# Mutating a minibinder against a bacterial NIPSNAP domain protein

The surface covered by this binder lay on a bacterial NIPSNAP domain-containing protein, where several helices met a set of β-strands. The helices presented a mixture of hydrophobic and charged side chains, and together with the strands they formed a site rich in tyrosines.

Target sequence: MITCYLKYVIDPYQLEAFEHYGKLWIPLVEKFGGQHHGYFLPSEGANNIAMAMFTFPSLAAYESYRQQSMSDPECIAAFKLAEDKKFILSYERSFLRPVFGDRDR

Starting binder, 66 residues: GPKFTPEEAAEYLKKNFPEFFKELIKAAFDEEKREKLVEEFKKKHSEEDVAAALRQLKLMKVMEQH

Here is the predicted structure of the unmutated complex.
Amino acid sequence: MITCYLKYVIDPYQLEAFEHYGKLWIPLVEKFGGQHHGYFLPSEGANNIAMAMFTFPSLAAYESYRQQSMSDPECIAAFKLAEDKKFILSYERSFLRPVFGDRDR
Amino acid sequence: GPKFTPEEAAEYLKKNFPEFFKELIKAAFDEEKREKLVEEFKKKHSEEDVAAALRQLKLMKVMEQH
């Protein structure tokens, strides 16, 4: 399993638009076989840092999701929203090996 | 000049230039390769074809943020 971690520097005057963008992506990542762990927006502290994390079975599965998203109408609409609004000022992407608890799910 | 929505550009390229579209998507994580593929495409294709390719390239830059 591989976790994609995204740290965003966002426009603090457009937090509502970024929140809407995150709400679109949660089901879209799941549509293509990912497990989304949520978007995390500013609450206390810095007003312009947000994070998102989601997990795929492998890096190949993540790459397949990315390739499919580029021609999926719902994903394209979400990308267009980000393109039009420009609420993401910069980002850092990392791929991490997740460690989950041993609790029965 | 010709204008494409993101959805129209993707569909246009997938239909009319399926091998180019496939190669472009394979370069999802390689901006230099995407730009090189489009520069070579520009040399051989119409203004309308190039407009679709440039629109797709622009969208794929935004996608890198996700």
């Amino acid at each position: 399993m591989i976790t994609c971690y995204l740290k965003y520097v966002i426009d603090p005057y457009q937090l509502e638009a970024f929140e809407h963008y995150g709400k679109l992506w949660i089901p879209l990542v799941e549509k293509f076989g990912g497990q989304h762990h949520g978007y995390f927006l500013p609450s206390e502290g810095a007003n312009n840092i947000a994070m998102a994390m989601f997990t795929f079975p492998s890096l190949a599965a993540y790459e397949s999701y990315r390739q499919q998203s580029m021609s999926d109408p719902e994903c394209i609409a979400a990308f267009k929203l980000a393109e039009d609004k420009k609420f993401i000022l910069s980002y850092e992407r990392s791929f991490l090996r997740p460690v989950f608890g041993d609790r029965d799910r | 000049g010709p204008k494409f929505t993101p959805e129209e550009a993707a569909e246009y390229l997938k239909k009319n230039f399926p091998e180019f579209f496939k190669e472009l998507i394979k370069a999802a994580f390689d901006e230099e390769k995407r730009e090189k593929l489009v520069e070579e495409f520009k040399k051989k294709h119409s203004e309308e074809d190039v407009a679709a390719a440039l629109r797709q390239l622009k969208l794929m830059k935004v996608m890198e943020q996700h």

All structures and outcomes described here came from computation, and none was measured in an experiment. Each mutant was made from the best design so far, called the template, and compared with it.

## L59V/H66Y

Binder Leu59, in the fourth helix, rested on target Ile76 and Phe79. The binder's terminal His66 lay against target Trp25, Tyr65 and Phe79 and hydrogen-bonded to Tyr65. Predicted affinity was compromised by L59V/H66Y, and the template stayed. No reliable pose emerged. Valine may have reached too little surface, or tyrosine may have crowded the aromatic site.

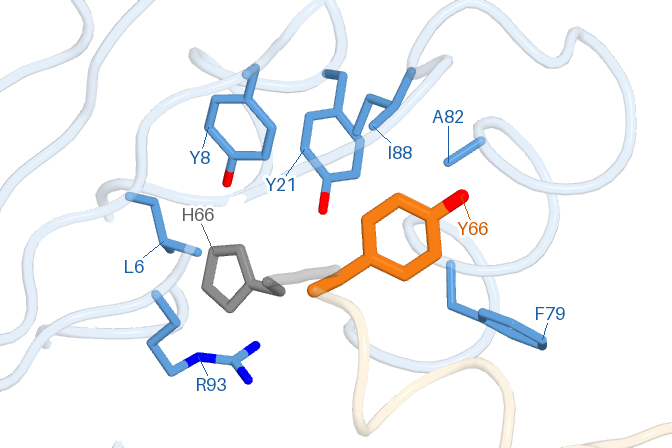
H66Y, with the old side chain gray, the new one orange, and target residues including Tyr8, Tyr21 and Phe79 blue. Here and below, any dashes link polar atoms that lie close in one sampled model; a bond that most other predictions lack is treated as absent in the text.

## R55L

Binder Arg55, also in the fourth helix, formed a salt bridge with target Glu83. R55L underperformed the template in the prediction and was dropped. The binder could no longer be placed with confidence. Leucine cannot pair with a carboxylate, so this single mutation suggested that the charge pair mattered.

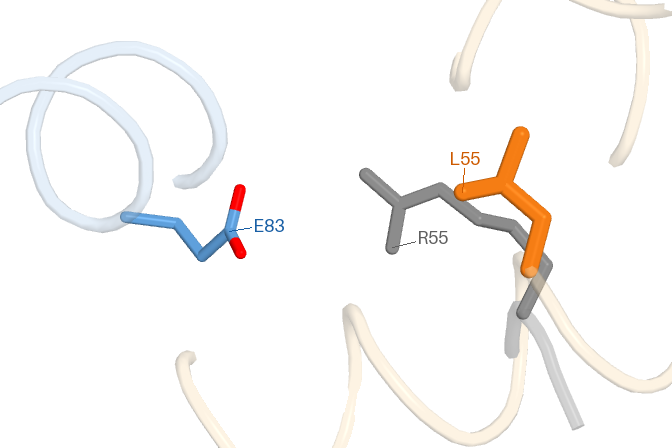
R55L beside target Glu83.

## Q56L/M60S

In the same binder helix, Gln56 only grazed target Met70, while Met60 pressed against it. Predicted affinity was roughly maintained after Q56L/M60S, and the template was kept. Leu56 still only brushed Met70, and Ser60 made no lasting contact. Binder Leu59 gained contacts with target Lys80 and Glu83, and binder His66 a backbone hydrogen bond to target Tyr62, which may have offset the loss.

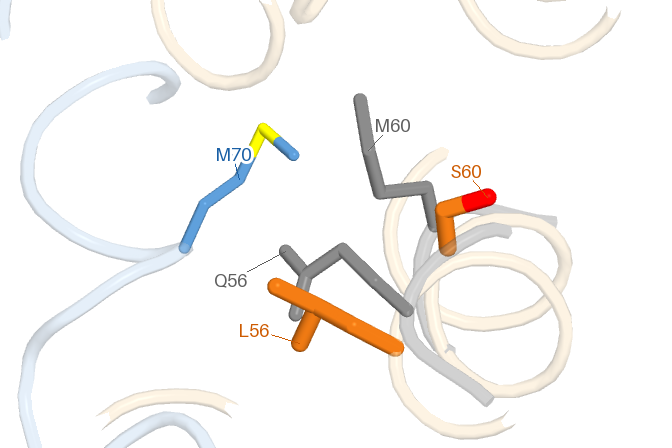
Q56L/M60S beside target Met70.

## M63D/E64I

Near the end of that helix, binder Met63 sat on target Met70 and Phe79 and made a backbone hydrogen bond to Arg66. Binder Glu64 made backbone hydrogen bonds to target Tyr91 and Arg93. Computed affinity was compromised by M63D/E64I, which was discarded. Its pose was uncertain. Putting a charged aspartate against hydrophobic side chains was probably costly, although isoleucine could also have contributed.

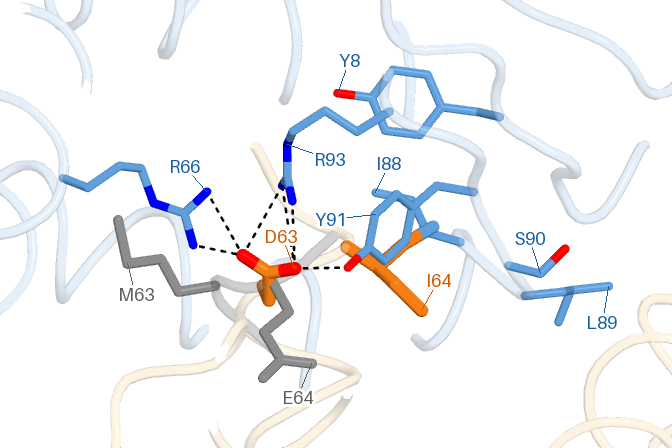
M63D/E64I with target residues including Arg66, Tyr91 and Arg93.

## E7F/H66I

Glu7, in the binder's first helix, touched target Ile76, while binder His66 occupied the aromatic site. E7F/H66I was predicted to underperform the template and was set aside. No dependable complex was modelled. Isoleucine has no side-chain hydrogen-bonding group, a plausible drawback among tyrosine hydroxyls, but its effect could not be separated from that of Phe7.

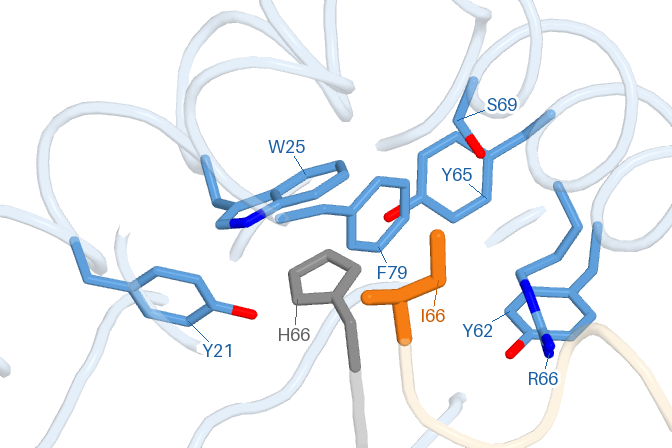
H66I with target residues including Trp25, Tyr65 and Phe79.

## H66Q

Here binder His66, the hydrogen-bond partner of target Tyr65, was changed alone. Expected affinity stayed about level after H66Q, so the template was unchanged. Gln66 kept the packing against target Trp25 and Phe79 and the backbone bonds to Arg66 and Arg93, but exchanged Tyr65 for Tyr21 and Tyr39 as partners. One polar side chain could apparently stand in for another.

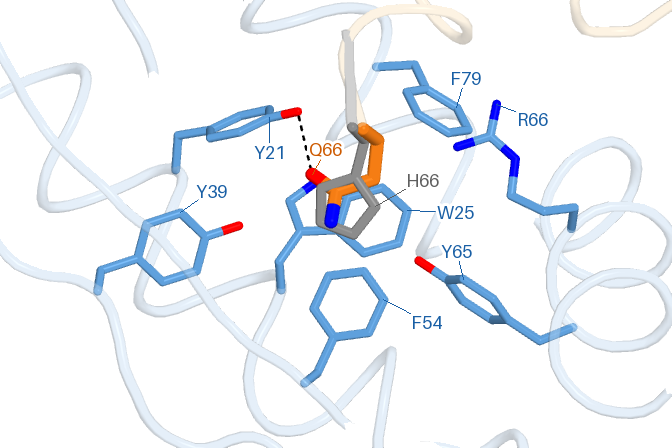
H66Q with target residues including Tyr21, Trp25, Tyr39 and Tyr65.

## Q65I

Binder Gln65, the last helical residue, lay against the target's Ile88 and Tyr91 and made a backbone hydrogen bond to its Tyr8. Modelled affinity was compromised by Q65I, and the mutation was not kept. No trustworthy placement was found. Isoleucine branches close to the backbone and may have fitted poorly where a longer, flexible chain had been.

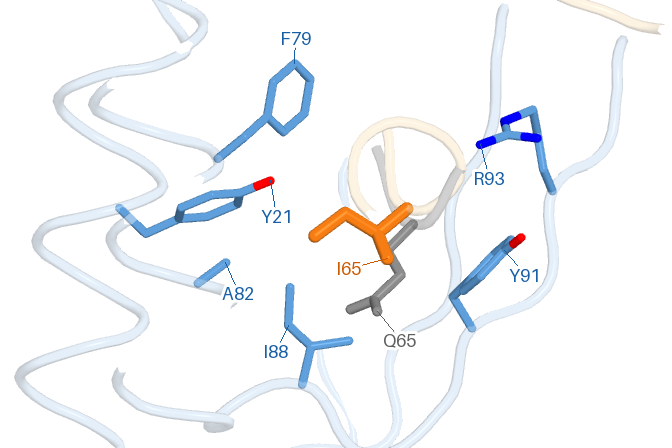
Q65I with target residues including Ile88 and Tyr91.

## Q65F/H66F

Phenylalanine replaced both binder Gln65, beside target Ile88 and Tyr91, and binder His66, beside target Trp25, Tyr65 and Phe79. The pair fell below the template in the prediction and was dropped. Its binding geometry remained unresolved. Two rigid rings may have been too bulky, and neither offered a polar group to the surrounding tyrosines.

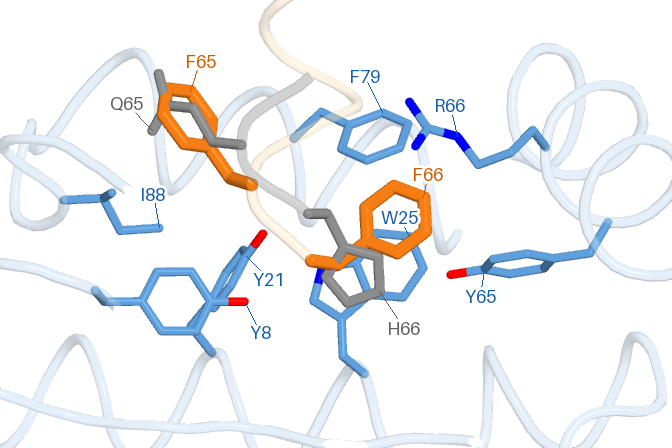
Q65F/H66F with target residues including Tyr8, Trp25, Phe79 and Ile88.

## A28G/M63L

Binder Ala28, in a loop, touched target Met70, and binder Met63 covered both Met70 and Phe79. Predicted affinity decreased after A28G/M63L, leaving the template in place. The mutant had no well-defined pose. Glycine may have loosened the loop, or branched leucine may have failed to reproduce methionine's fit.

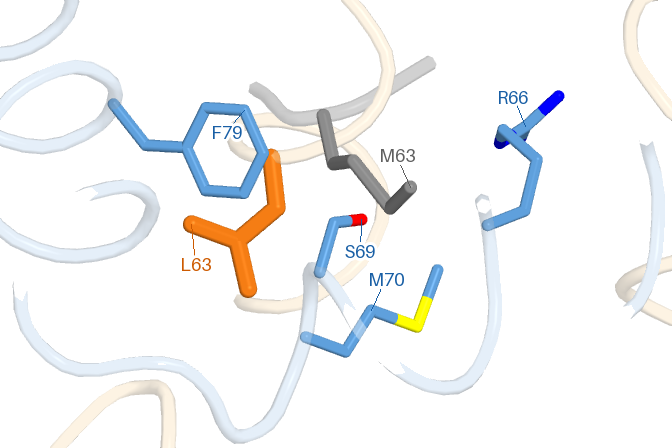
M63L with target Arg66, Ser69, Met70 and Phe79.

## E7I/Q65S

Binder Glu7 contacted target Ile76, and binder Gln65 contacted target Ile88 and Tyr91. Expected affinity was compromised by E7I/Q65S, and neither mutation went forward. The placement was too uncertain to read contacts from. Serine was perhaps too short to preserve the packing, though losing Glu7 could also have mattered.

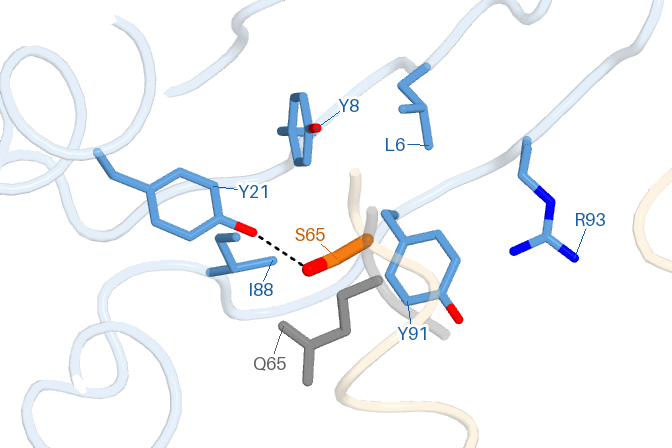
Q65S with target residues including Tyr8, Ile88 and Tyr91.

## L59F/H66Q

This mutant changed binder Leu59, on target Ile76 and Phe79, and again put glutamine in place of His66 in the aromatic site. L59F/H66Q outperformed the template in the prediction and replaced it.

Phe59 spanned target Ile76, Phe79, Lys80 and Glu83, while Gln66 hydrogen-bonded to target Tyr21, Trp25 and Tyr39. Binder Glu7 gained a salt bridge to target Lys80, although binder Phe21 left target Ser71 and binder Glu64 lost its backbone bond to target Tyr91. Because H66Q alone had been about neutral, the broader packing of Phe59 probably supplied the gain, possibly in cooperation with Gln66.

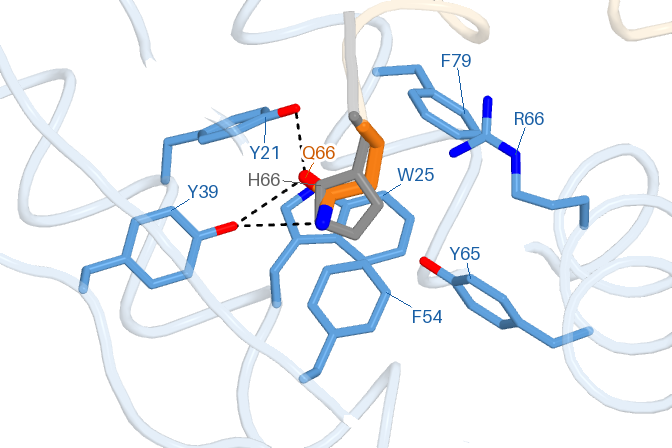
H66Q with target residues including Tyr21, Trp25 and Tyr39.

## Q56Y/Q65M

In the new template, binder Gln56 had no stable target contact, and binder Gln65 still lay on target Ile88 and Tyr91. Computed affinity increased after Q56Y/Q65M, and both mutations were carried forward.

Tyr56 hydrogen-bonded to the backbone of target Met70, and Met65 kept glutamine's contacts. Binder Phe21, Phe29 and Glu64 picked up contacts with target Ser71, Glu63 and Tyr91, respectively. The Glu7 salt bridge disappeared, as did the packing of binder Ile25 on target Met70 and of binder Val62 on target Ala82. The benefit could have come from tyrosine's reach, from an unbranched but more hydrophobic chain at position 65, or from both.

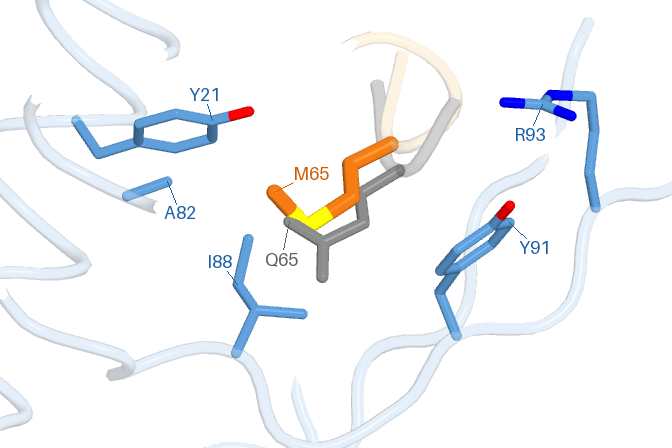
Q65M with target residues including Ala82, Ile88 and Tyr91.

## F21L

Phe21, in the binder's second helix, leaned on target Ser71. Predicted affinity was essentially unaltered by F21L, and the template retained phenylalanine. Leu21 made no persistent contact. Binder Ile25 regained target Met70, while binder Phe29 lost target Tyr62. The contact with Ser71 therefore seemed to contribute little.

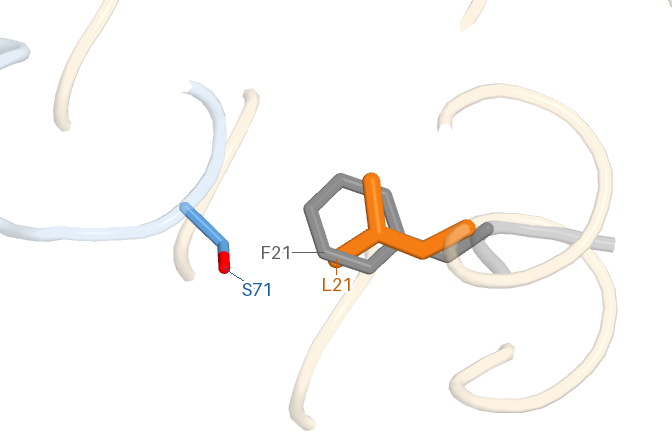
F21L beside target Ser71.

## P6D/M60Y

Pro6, in the binder's first helix, rested against target Lys80, and binder Met60 against target Met70. P6D/M60Y was predicted to underperform the template by a wide margin and was rejected. No credible pose was obtained. Since serine had been tolerated at position 60 in an earlier pair, losing methionine seemed a less likely cause than tyrosine's bulk or the exchange of rigid proline for a charged residue.

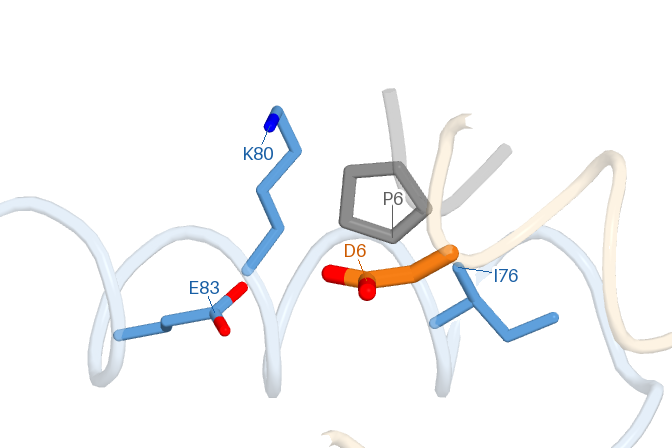
P6D with target Ile76, Lys80 and Glu83.

## E64F

Binder Glu64 hydrogen-bonded to target Tyr91 and made a backbone bond to target Arg93. Modelled affinity decreased after E64F, so glutamate stayed. Phe64 kept the backbone bond and reached target Met70, but the Tyr91 bond was lost, along with one from binder Gln66 to target Tyr8. The added packing apparently did not repay the loss of a polar, acidic group near the target's Arg66 and Arg93.

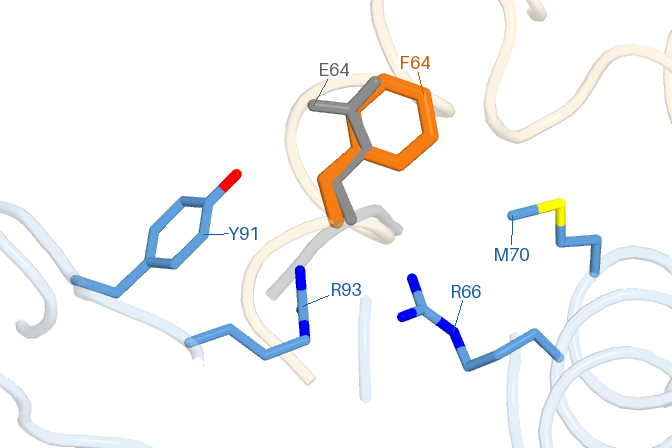
E64F with target Arg66, Met70, Tyr91 and Arg93.

## F59Y

Binder Phe59 covered target Ile76, Phe79, Lys80 and Glu83, and this mutation added a hydroxyl to its ring. Predicted affinity was severely compromised by F59Y, which was discarded. The binder had no convincing position on the target. The ring tip probably pointed into a snug, nonpolar spot, where a hydroxyl would clash or be buried without a partner.

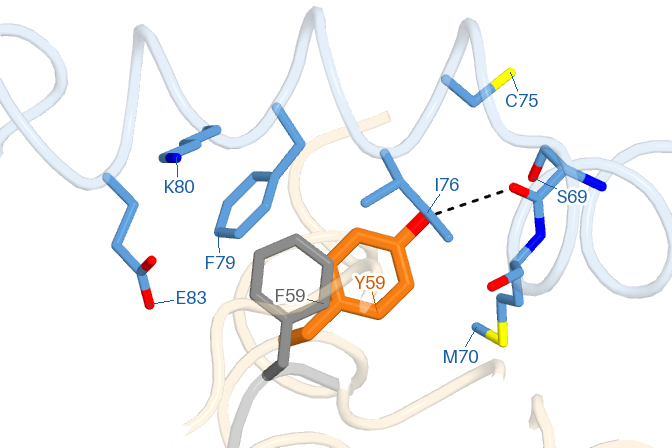
F59Y with target residues including Met70, Ile76, Phe79 and Lys80.

## F20L

Phe20, in the binder's second helix, had no consistent contact with the target. F20L outperformed the template in the prediction and became the new one. Leu20 made no regular contact either. Binder Phe29 lost its packing on target Tyr62, and binder Met63 and Glu64 lost hydrogen bonds to target Arg66 and Tyr91, respectively. The contacts did not explain the gain, which may have arisen within the binder's own fold.

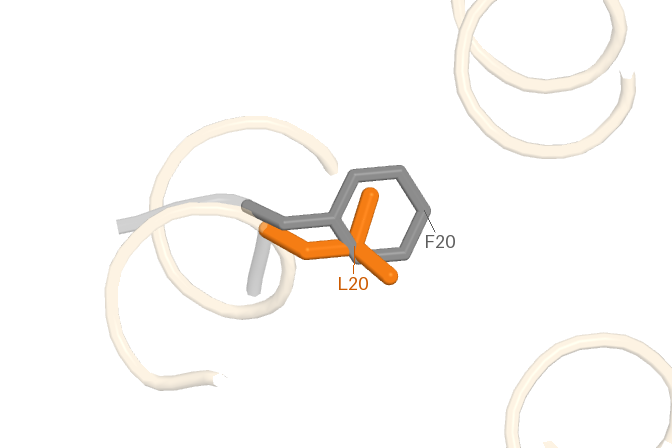
F20L, with no target residue near enough to be drawn.

## E23Q/E64M

Glu23, in the binder's second helix, had no settled target contact, while binder Glu64 retained its backbone bond to target Arg93. Expected affinity decreased after E23Q/E64M, and the template stood. Gln23 found no partner, and Met64 made backbone bonds to target Tyr91 and Arg93. Binder Phe29 and Met63 recovered their lost contacts, but binder Met60 left target Met70 and binder Gln66 lost a bond to target Tyr65. As with E64F, removing negative charge near the target's arginines may have hurt, although E23Q was not tested alone.

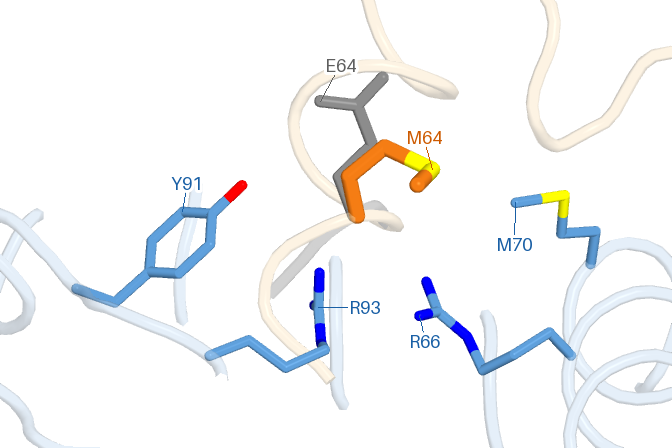
E64M with target Arg66, Met70, Tyr91 and Arg93.

## The resulting design

The best design carried F20L/Q56Y/F59 in place of Leu59, together with Q65M and H66Q: in full, F20L/Q56Y/L59F/Q65M/H66Q. It ranked far above the starting binder in the predictions, and its interface was modelled with confidence.

Final sequence: GPKFTPEEAAEYLKKNFPELFKELIKAAFDEEKREKLVEEFKKKHSEEDVAAALRYLKFMKVMEMQ

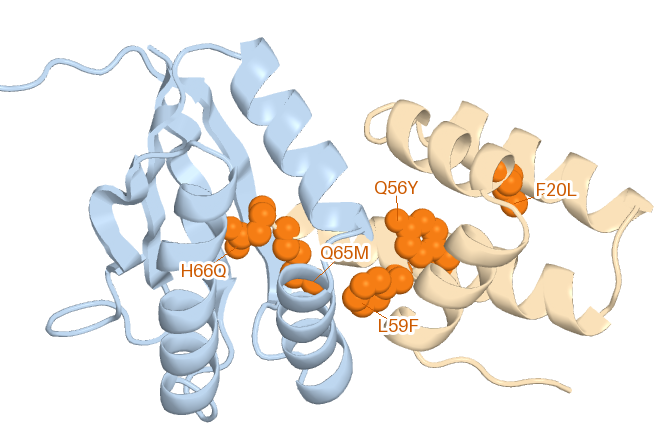
The whole final complex, with the target pale blue, the binder pale orange, and side chains that differ from the start as orange spheres.

## What this target wanted from a binder

The predictions favored an interface carried by the binder's fourth helix and terminal residue. Along the target's helices, they favored Arg55 opposite Glu83, phenylalanine at position 59 over Ile76 and Phe79, and Met63 across Met70 and Phe79, though Met63 was only ever changed in pairs. Toward the strands, they favored an acidic residue at binder position 64, a long unbranched chain at 65, and glutamine or histidine at 66 to hydrogen-bond among the target's tyrosines. Binder Tyr56 and Met65 were favored together, and Leu20 helped without a steady target contact. Position 21 tolerated a smaller side chain.

The clearest things to avoid, according to the single mutants, were a ring hydroxyl at binder position 59, hydrophobic replacements for the charges at 55 and 64, and β-branched isoleucine at 65. On the weaker evidence of paired mutations, the predictions also disfavored valine at 59, tyrosine at 60, aspartate at 6 or 63, and isoleucine, phenylalanine or tyrosine at 66.